How does a small helical protein grip a surface that mixes acidic side chains, greasy patches and exposed loop backbone? Each calls for different chemistry, and any polar group that gets buried needs a partner to replace the water it loses. The surface here belongs to an SMI1-KNR4 cell-wall protein from Bacillaceae, and the binder is an 84-residue minibinder.

Target sequence: MVYKEILKKIHDTPTDYKFDKLIDSVIDEDSMLDGIPQDYINFLKEVGYGSVSDGYFMFYGGLIEADEIYDANDNPEIKNILLFGDNFSGDAIGFQTTNNWSIVEIWHEDLSIIPRDEKSFRELAERIFLREL

Starting binder: MPMDLEEMLAEIFRMLARYLAKDEGISYEEILDLFEEYLERVDDPEAIRDLIAALEEMFRTNPSRVIRILLARARRRLGQLEQQ

A model of the two together, with the target as the first chain:
Amino acid sequence: MVYKEILKKIHDTPTDYKFDKLIDSVIDEDSMLDGIPQDYINFLKEVGYGSVSDGYFMFYGGLIEADEIYDANDNPEIKNILLFGDNFSGDAIGFQTTNNWSIVEIWHEDLSIIPRDEKSFRELAERIFLREL
Amino acid sequence: MPMDLEEMLAEIFRMLARYLAKDEGISYEEILDLFEEYLERVDDPEAIRDLIAALEEMFRTNPSRVIRILLARARRRLGQLEQQ
Repeated sequence: MVYKEILKKIHDTPTDYKFDKLIDSVIDEDSMLDGIPQDYINFLKEVGYGSVSDGYFMFYGGLIEADEIYDANDNPEIKNILLFGDNFSGDAIGFQTTNNWSIVEIWHEDLSIIPRDEKSFRELAERIFLREL
Repeated sequence: MPMDLEEMLAEIFRMLARYLAKDEGISYEEILDLFEEYLERVDDPEAIRDLIAALEEMFRTNPSRVIRILLARARRRLGQLEQQ
């Protein structure tokens, strides 16, 4: 199990970490994407989807193409991004598939794509659960 | 005579149910267009919270990609209203 400490936080403080599990067949669709980080798939399997601290961050129950949320006419590079969550305020975080699935933010005001420093999805998820974005 | 908001919401959920049942008469784009029109016309954050709660309940039993997208769009709209 990759996410023991996260699961402990969810169990100990369910008012702050409101998560539900996913059905395995749903996870299988994302798991077939070539290059998808295994620690993200493990997160979907072990943790699921949900919110941290009511409006701090929402982890989706699967990836969303960024151009389903943002207008790619404003920045065509968002077509290469698959989102796994948002901050309830219009900004989102996802994987830039054309750059080894590295983690990026999209800022809603200008659709700028900002690289994150985290080396893995797991590192970012642990920071989010500590409210350290 | 245009649809009122309650009629629009009912139509959105009927179209969504048909789409999830793979009815070829309903397209993803039609659902998105009506959903966006509904979000643009609603100015009450509580109505958007109720919409999100209904979609979350659907997602627990049918965790589809289309519902994930609708939820993300609704959260974005709610954030806009709360920042006014």

All structures and changes in binding described here come from computation, and none has been confirmed by measurement.

At the outset, the binder's fourth helix makes most of the contacts, lying along the target from G61 to Y70 and reaching D86 and F88. Its second and third helices and the loop before the fourth supply the rest. Each step makes one or more replacements in the current lead, the best design so far, and is judged against it.

What does Y28A do in the binder's second helix?

Prediction: The replacement is helpful and gives a new lead. The tyrosine lies against target E68 and hydrogen-bonds to it, whereas alanine makes no lasting contact. Binder R73 now forms a salt bridge with E68, although binder A72 loses its contact with target I69. Removing the ring may free the glutamate for a charged partner that suits it better.

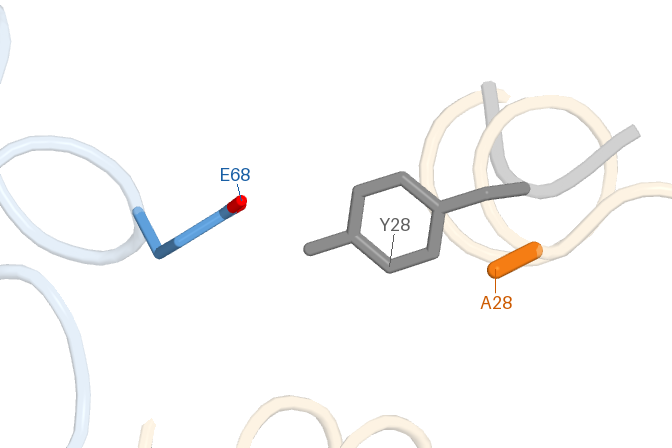
Y28A beside target E68, with the old side chain in gray, the new one in orange and target residues in blue. These views use one predicted model apiece and draw its polar contacts as dashes; a bond that most other predictions lack is treated as absent in the text.

How does the complex respond to R68Y, in the fourth helix?

Prediction: The effect is strongly negative. The arginine lies along target Y60, G61, G62 and I64, donating hydrogen bonds to the backbone of G62 and L63. Tyrosine trades these for a bond to the G61 backbone and touches only G61 and I64. Binder R65 also loses its salt bridge with target E65. A rigid ring with a single hydroxyl probably cannot serve this loop as arginine's flexible chain and multiple donors do.

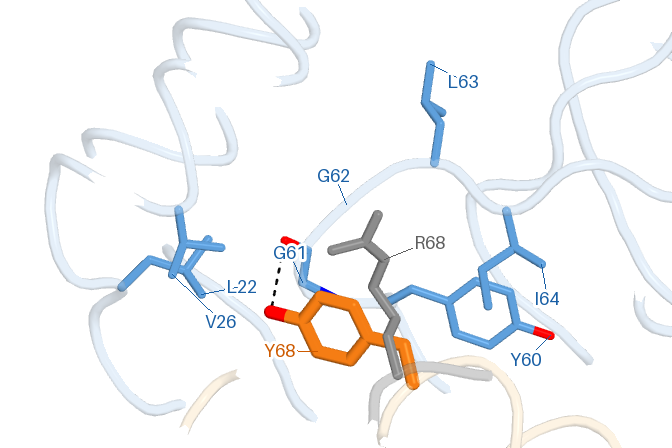
R68Y with the target stretch from Y60 to I64, plus L22 and V26.

What happens when P45M and P63Q, both in binder loops, are made together?

Prediction: The pair comes out ahead and joins Y28A in the current lead. Position 45 has no stable contact before or after. P63 rests on target I23 and V26, while glutamine rests on L22 and I23 and hydrogen-bonds to the backbone of K21 and I23, which proline's side chain cannot do. Binder Q83 also gains a bond to target H108. The new backbone bonds are a plausible cause, but neither replacement is tested alone.

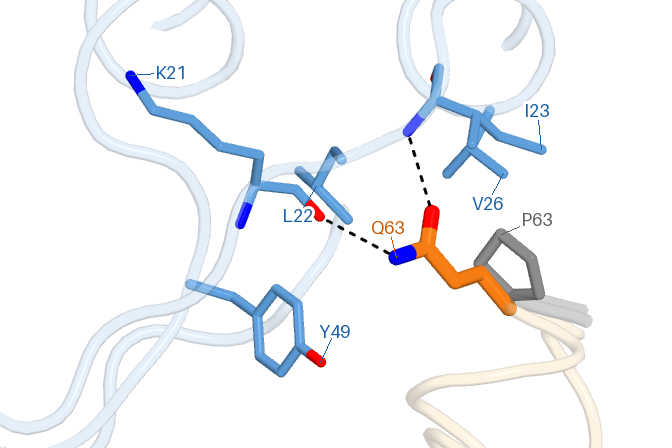
P63Q among target K21, L22, I23, V26 and Y49.

What follows from F59E, in the third helix?

Prediction: The replacement is about neutral, and the lead stays. Glutamate leans on target Y49 just as phenylalanine does, suggesting that this contact needs no aromatic ring. Some polar contacts disappear elsewhere, including the salt bridge from binder R60 to target D20, with no clear predicted cost.

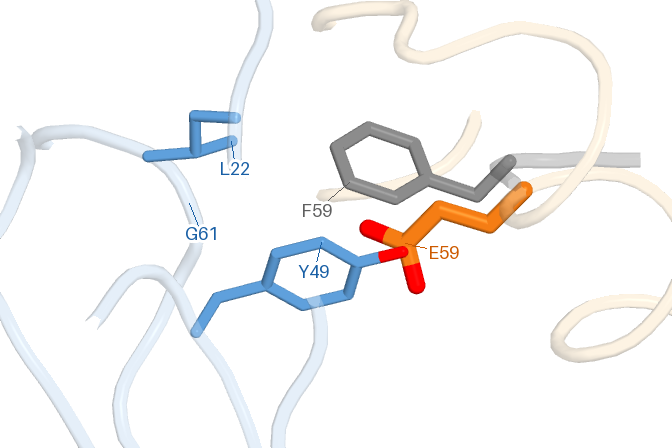
F59E near target L22, Y49 and G61.

How do L51V in the third helix and E82K in the fourth fare together?

Prediction: They are harmless but bring no gain, so neither is kept. Position 51 stays out of contact with the target, and the new lysine only grazes target F88. Even a charge reversal seems to matter little at this fringe.

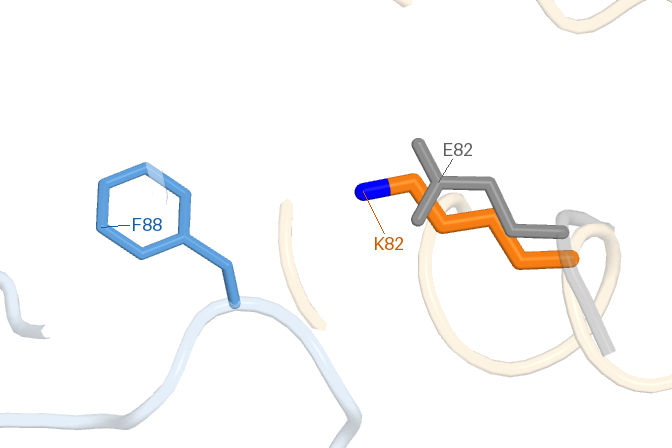
E82K next to target F88.

What comes of pairing F59I in the third helix with R76E in the fourth?

Prediction: The pair greatly destabilizes the complex. Isoleucine hardly reaches target Y49. R76 hydrogen-bonds to the backbone of target I69 and lies against Y70, but with glutamate there the binder sits differently, bringing position 76 to target D54, G55 and F88. Glutamate cannot donate arginine's hydrogen bond and adds negative charge near an acidic surface. That may explain the shift, though the isoleucine could contribute too.

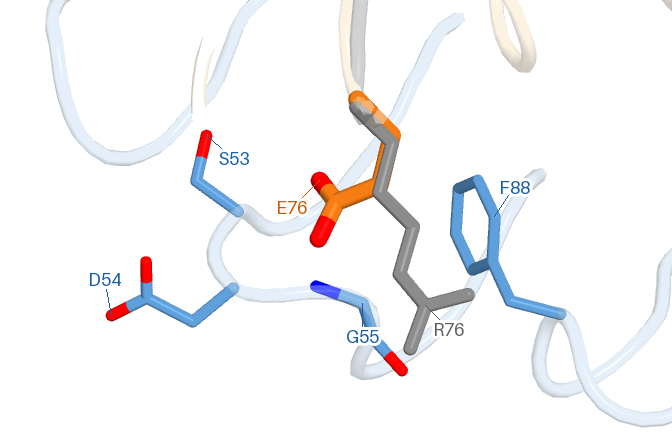
R76E with target S53, D54, G55 and F88, the old binder laid onto the new pose.

What is the effect of I67L with R76Y, both in the fourth helix?

Prediction: This design comes out behind. Neither residue at 67 holds a contact with the target. Tyrosine at 76 gives up arginine's contacts with target I69 and Y70 and lies against G90 and H108 instead, while binder R68 loses its bond to the target G62 backbone. Either replacement could be responsible, since a residue away from the target can still influence how its helix sits.

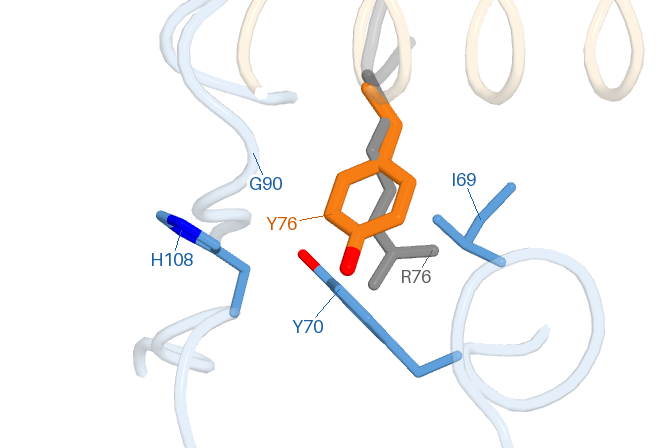
R76Y with target I69, Y70, G90 and H108.

How does the fourth helix respond to L71G?

Prediction: Binding is essentially unchanged, and the lead keeps its leucine. Neither residue engages the target. Elsewhere, binder E56 gains a contact with target M58 and binder Q83 loses its bond to the target S89 backbone. Glycine generally weakens helices, so this result is no assurance about the binder's own stability.

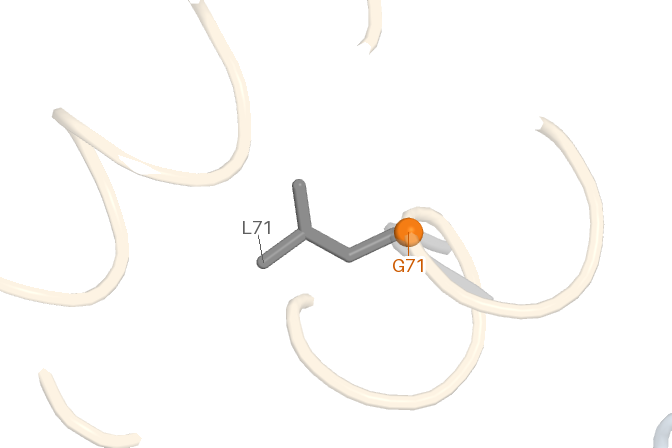
L71G, with no target residue close enough to draw.

What about L70V, one position earlier?

Prediction: The effect is neutral, and the replacement is not carried forward. Valine is smaller and less suited to a helix than leucine, but neither makes a lasting contact with the target.

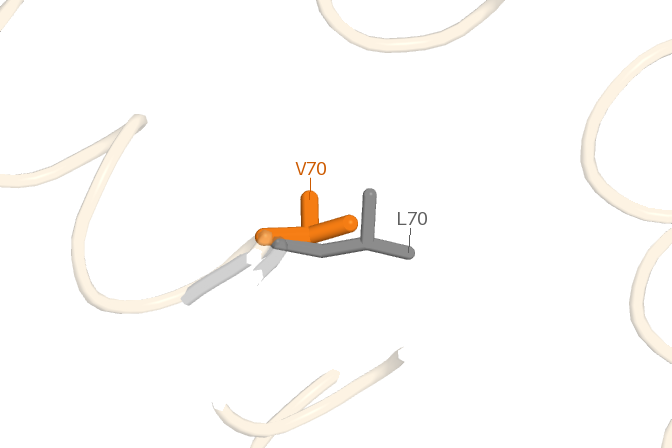
L70V, with no target residue within drawing range.

What does L16I do in the first helix?

Prediction: It leaves the design level with the lead, which stays. The swap preserves size and hydrophobic character at a position that does not engage the target, so there is little reason to expect a difference.

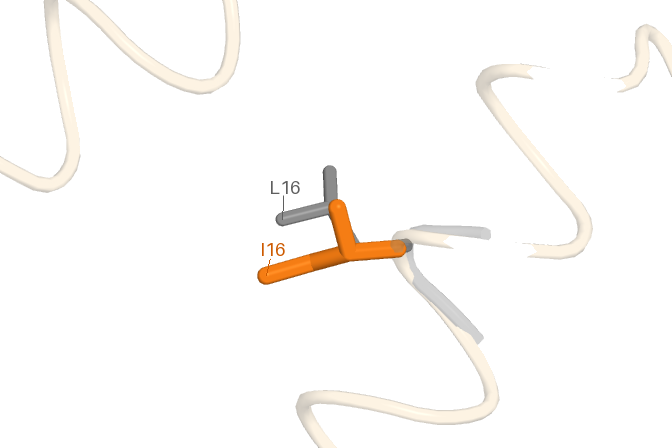
L16I, shown without target residues because none is near enough.

What happens with L32F in the second helix and R75Y in the fourth?

Prediction: The combination is very harmful. Position 32 only brushes target E68 with either side chain. Tyrosine at 75 keeps arginine's packing against target M58, D86 and F88 and adds Y60, but it cannot form the salt bridge with D86. Binder R68 and I69 lose contacts as well. Extra packing probably fails to repay the lost charge pair, although L32F is not tested separately.

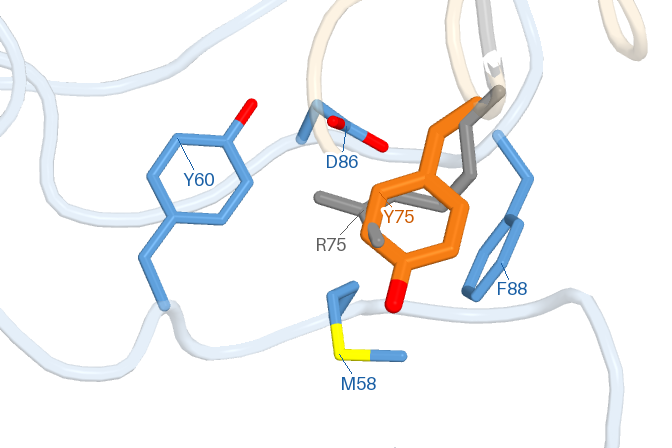
R75Y among target M58, Y60, D86 and F88.

How does R76Y fare alongside R73K, also in the fourth helix?

Prediction: The pair is harmless, with no gain to carry forward. Lysine keeps the hydrogen bond to the backbone of target E68 but loses the salt bridge. Tyrosine loses arginine's bond to the target I69 backbone, yet this time it lies against I69 and Y70 as well as G90 and H108. That broader contact may compensate, and it shows that arginine is not the only workable residue at 76.

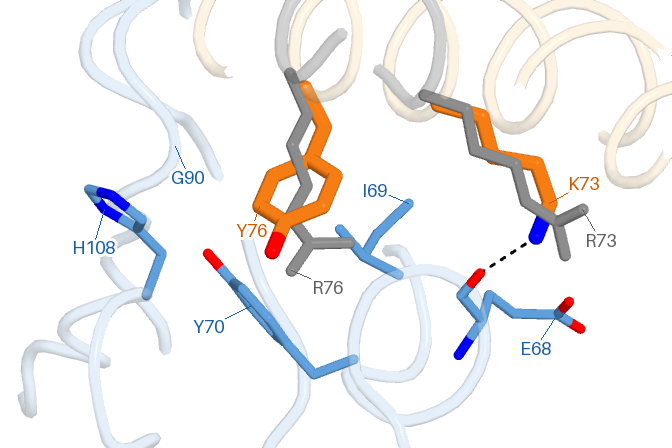
R73K and R76Y with target E68, I69, Y70, G90 and H108.

What does F59Y do in the third helix?

Prediction: It makes no clear difference, and phenylalanine stays. Tyrosine keeps the contact with target Y49, and its hydroxyl finds no steady partner. Together with the glutamate result, this suggests a tolerant position.

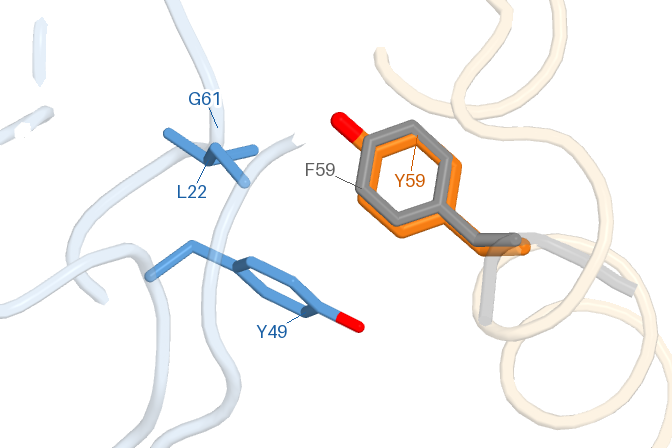
F59Y alongside target L22, Y49 and G61.

What results from combining L70V with Q83D, near the end of the fourth helix?

Prediction: The design ties with the lead and is set aside. Position 70 again stays clear of the target. Aspartate retains glutamine's hydrogen bond to target H108, loses the one to the S89 backbone, and puts a negative charge near target E109. The repulsion may be softened by water at this edge of the site.

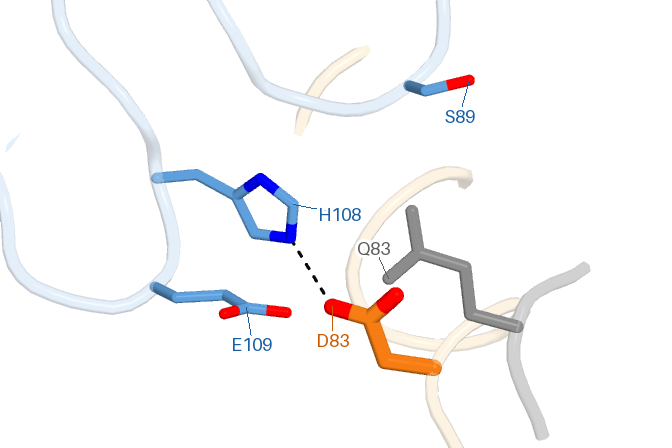
Q83D with target S89, H108 and E109.

What happens when Q63E in the loop accompanies R73S in the fourth helix?

Prediction: The effect is severely negative. No reliable binding arrangement emerges, so the new contacts cannot be described. In the lead, Q63 bonds to the backbone of target K21 and I23, and R73 pairs with target E68. Glutamate lacks glutamine's amide donor, and serine is short and uncharged. Disturbing both sites while making the binder more negative may be too much, but their shares cannot be separated.

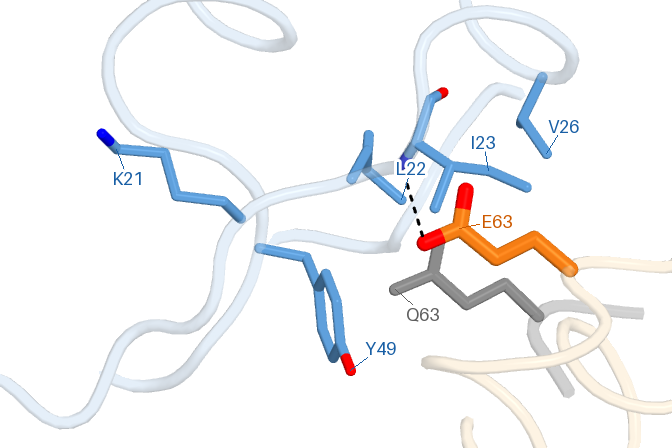
Q63E with target K21, L22, I23, V26 and Y49.

How does Q63R in the loop work with R65K in the fourth helix?

Prediction: Together they destabilize the complex. Arginine at 63 keeps the bond to the target K21 backbone but loses the one to I23, moving from L22 and I23 toward V26 and Y49. The salt bridge from position 65 switches from target E68 to E65, and binder R68 loses its packing on target Y60 and I64. Positive charge alone appears insufficient, with side-chain length and shape probably mattering too.

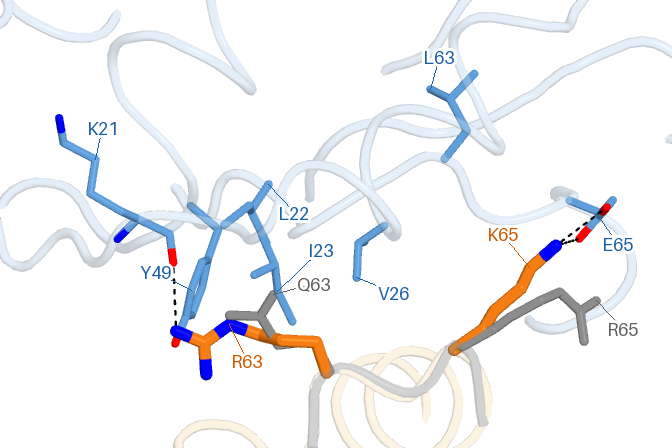
Q63R and R65K with target K21, L22, I23, V26, Y49, L63 and E65.

What does R73K do on its own?

Prediction: The replacement is harmless, and the lead is unchanged. Lysine again keeps the bond to the target E68 backbone while losing the salt bridge. That bridge therefore looks dispensable, at least with a long, positive side chain in place, and is unlikely to be the whole explanation for the predicted benefit of Y28A.

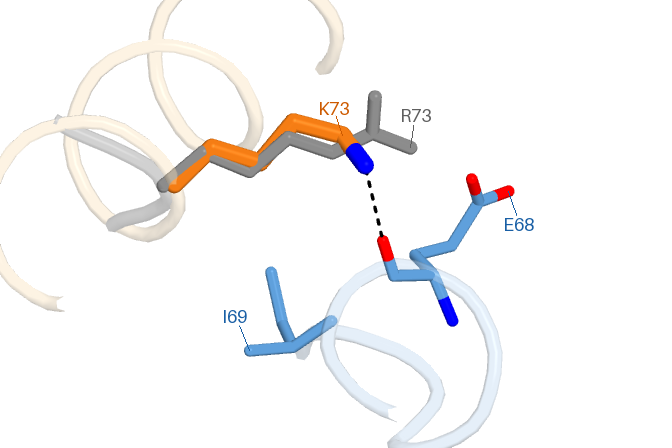
R73K beside target E68 and I69.

What comes of R73N with R76V, both in the fourth helix?

Prediction: The pair comes out behind. Asparagine keeps the bond to the target E68 backbone and touches target I69, but forms no salt bridge. Valine lies against target I69, Y70 and G90 without arginine's backbone bond, and binder Q83 loses its bonds to target S89 and H108. Removing two positive charges and shortening both side chains may be the cost, though neither replacement is isolated.

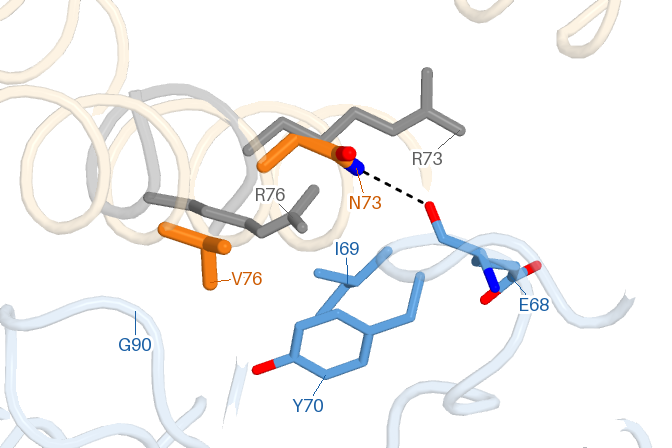
R73N and R76V with target E68, I69, Y70 and G90.

The best design overall is the lead from the third step, carrying Y28A, P45M and P63Q. It is predicted to bind better than the starting design, and its interface is modelled with confidence.

Final binder: MPMDLEEMLAEIFRMLARYLAKDEGISAEEILDLFEEYLERVDDMEAIRDLIAALEEMFRTNQSRVIRILLARARRRLGQLEQQ

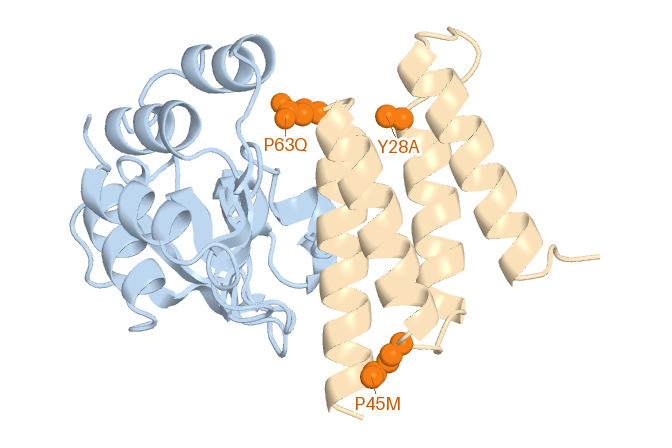
The whole final complex, with the target in pale blue, the binder in pale orange and the side chains that differ from the start as orange spheres.

For this target, the predictions favor an arginine-rich helix that pairs with acidic side chains and donates hydrogen bonds to exposed backbone. The clearest case is binder R68, against the target loop from Y60 to I64. Paired replacements also support binder R75 at target D86 and, more tentatively, binder R65 at target E68. Between the arginines, binder I69 and A72 provide nonpolar packing on target I64 and Y60, though neither is varied.

Elsewhere on the binder, the predictions favor glutamine at 63 for the backbone of target K21 and I23, and alanine over tyrosine at 28. Position 73 accepts arginine or lysine, and 76 suits arginine, with tyrosine tolerated in one pairing. Positions 59, 82 and 83 allow some latitude. The choices to avoid are tyrosine at 68 and, on the evidence of combined replacements, tyrosine at 75, glutamate at 63 or 76, arginine at 63, and short uncharged side chains at 73 and 76.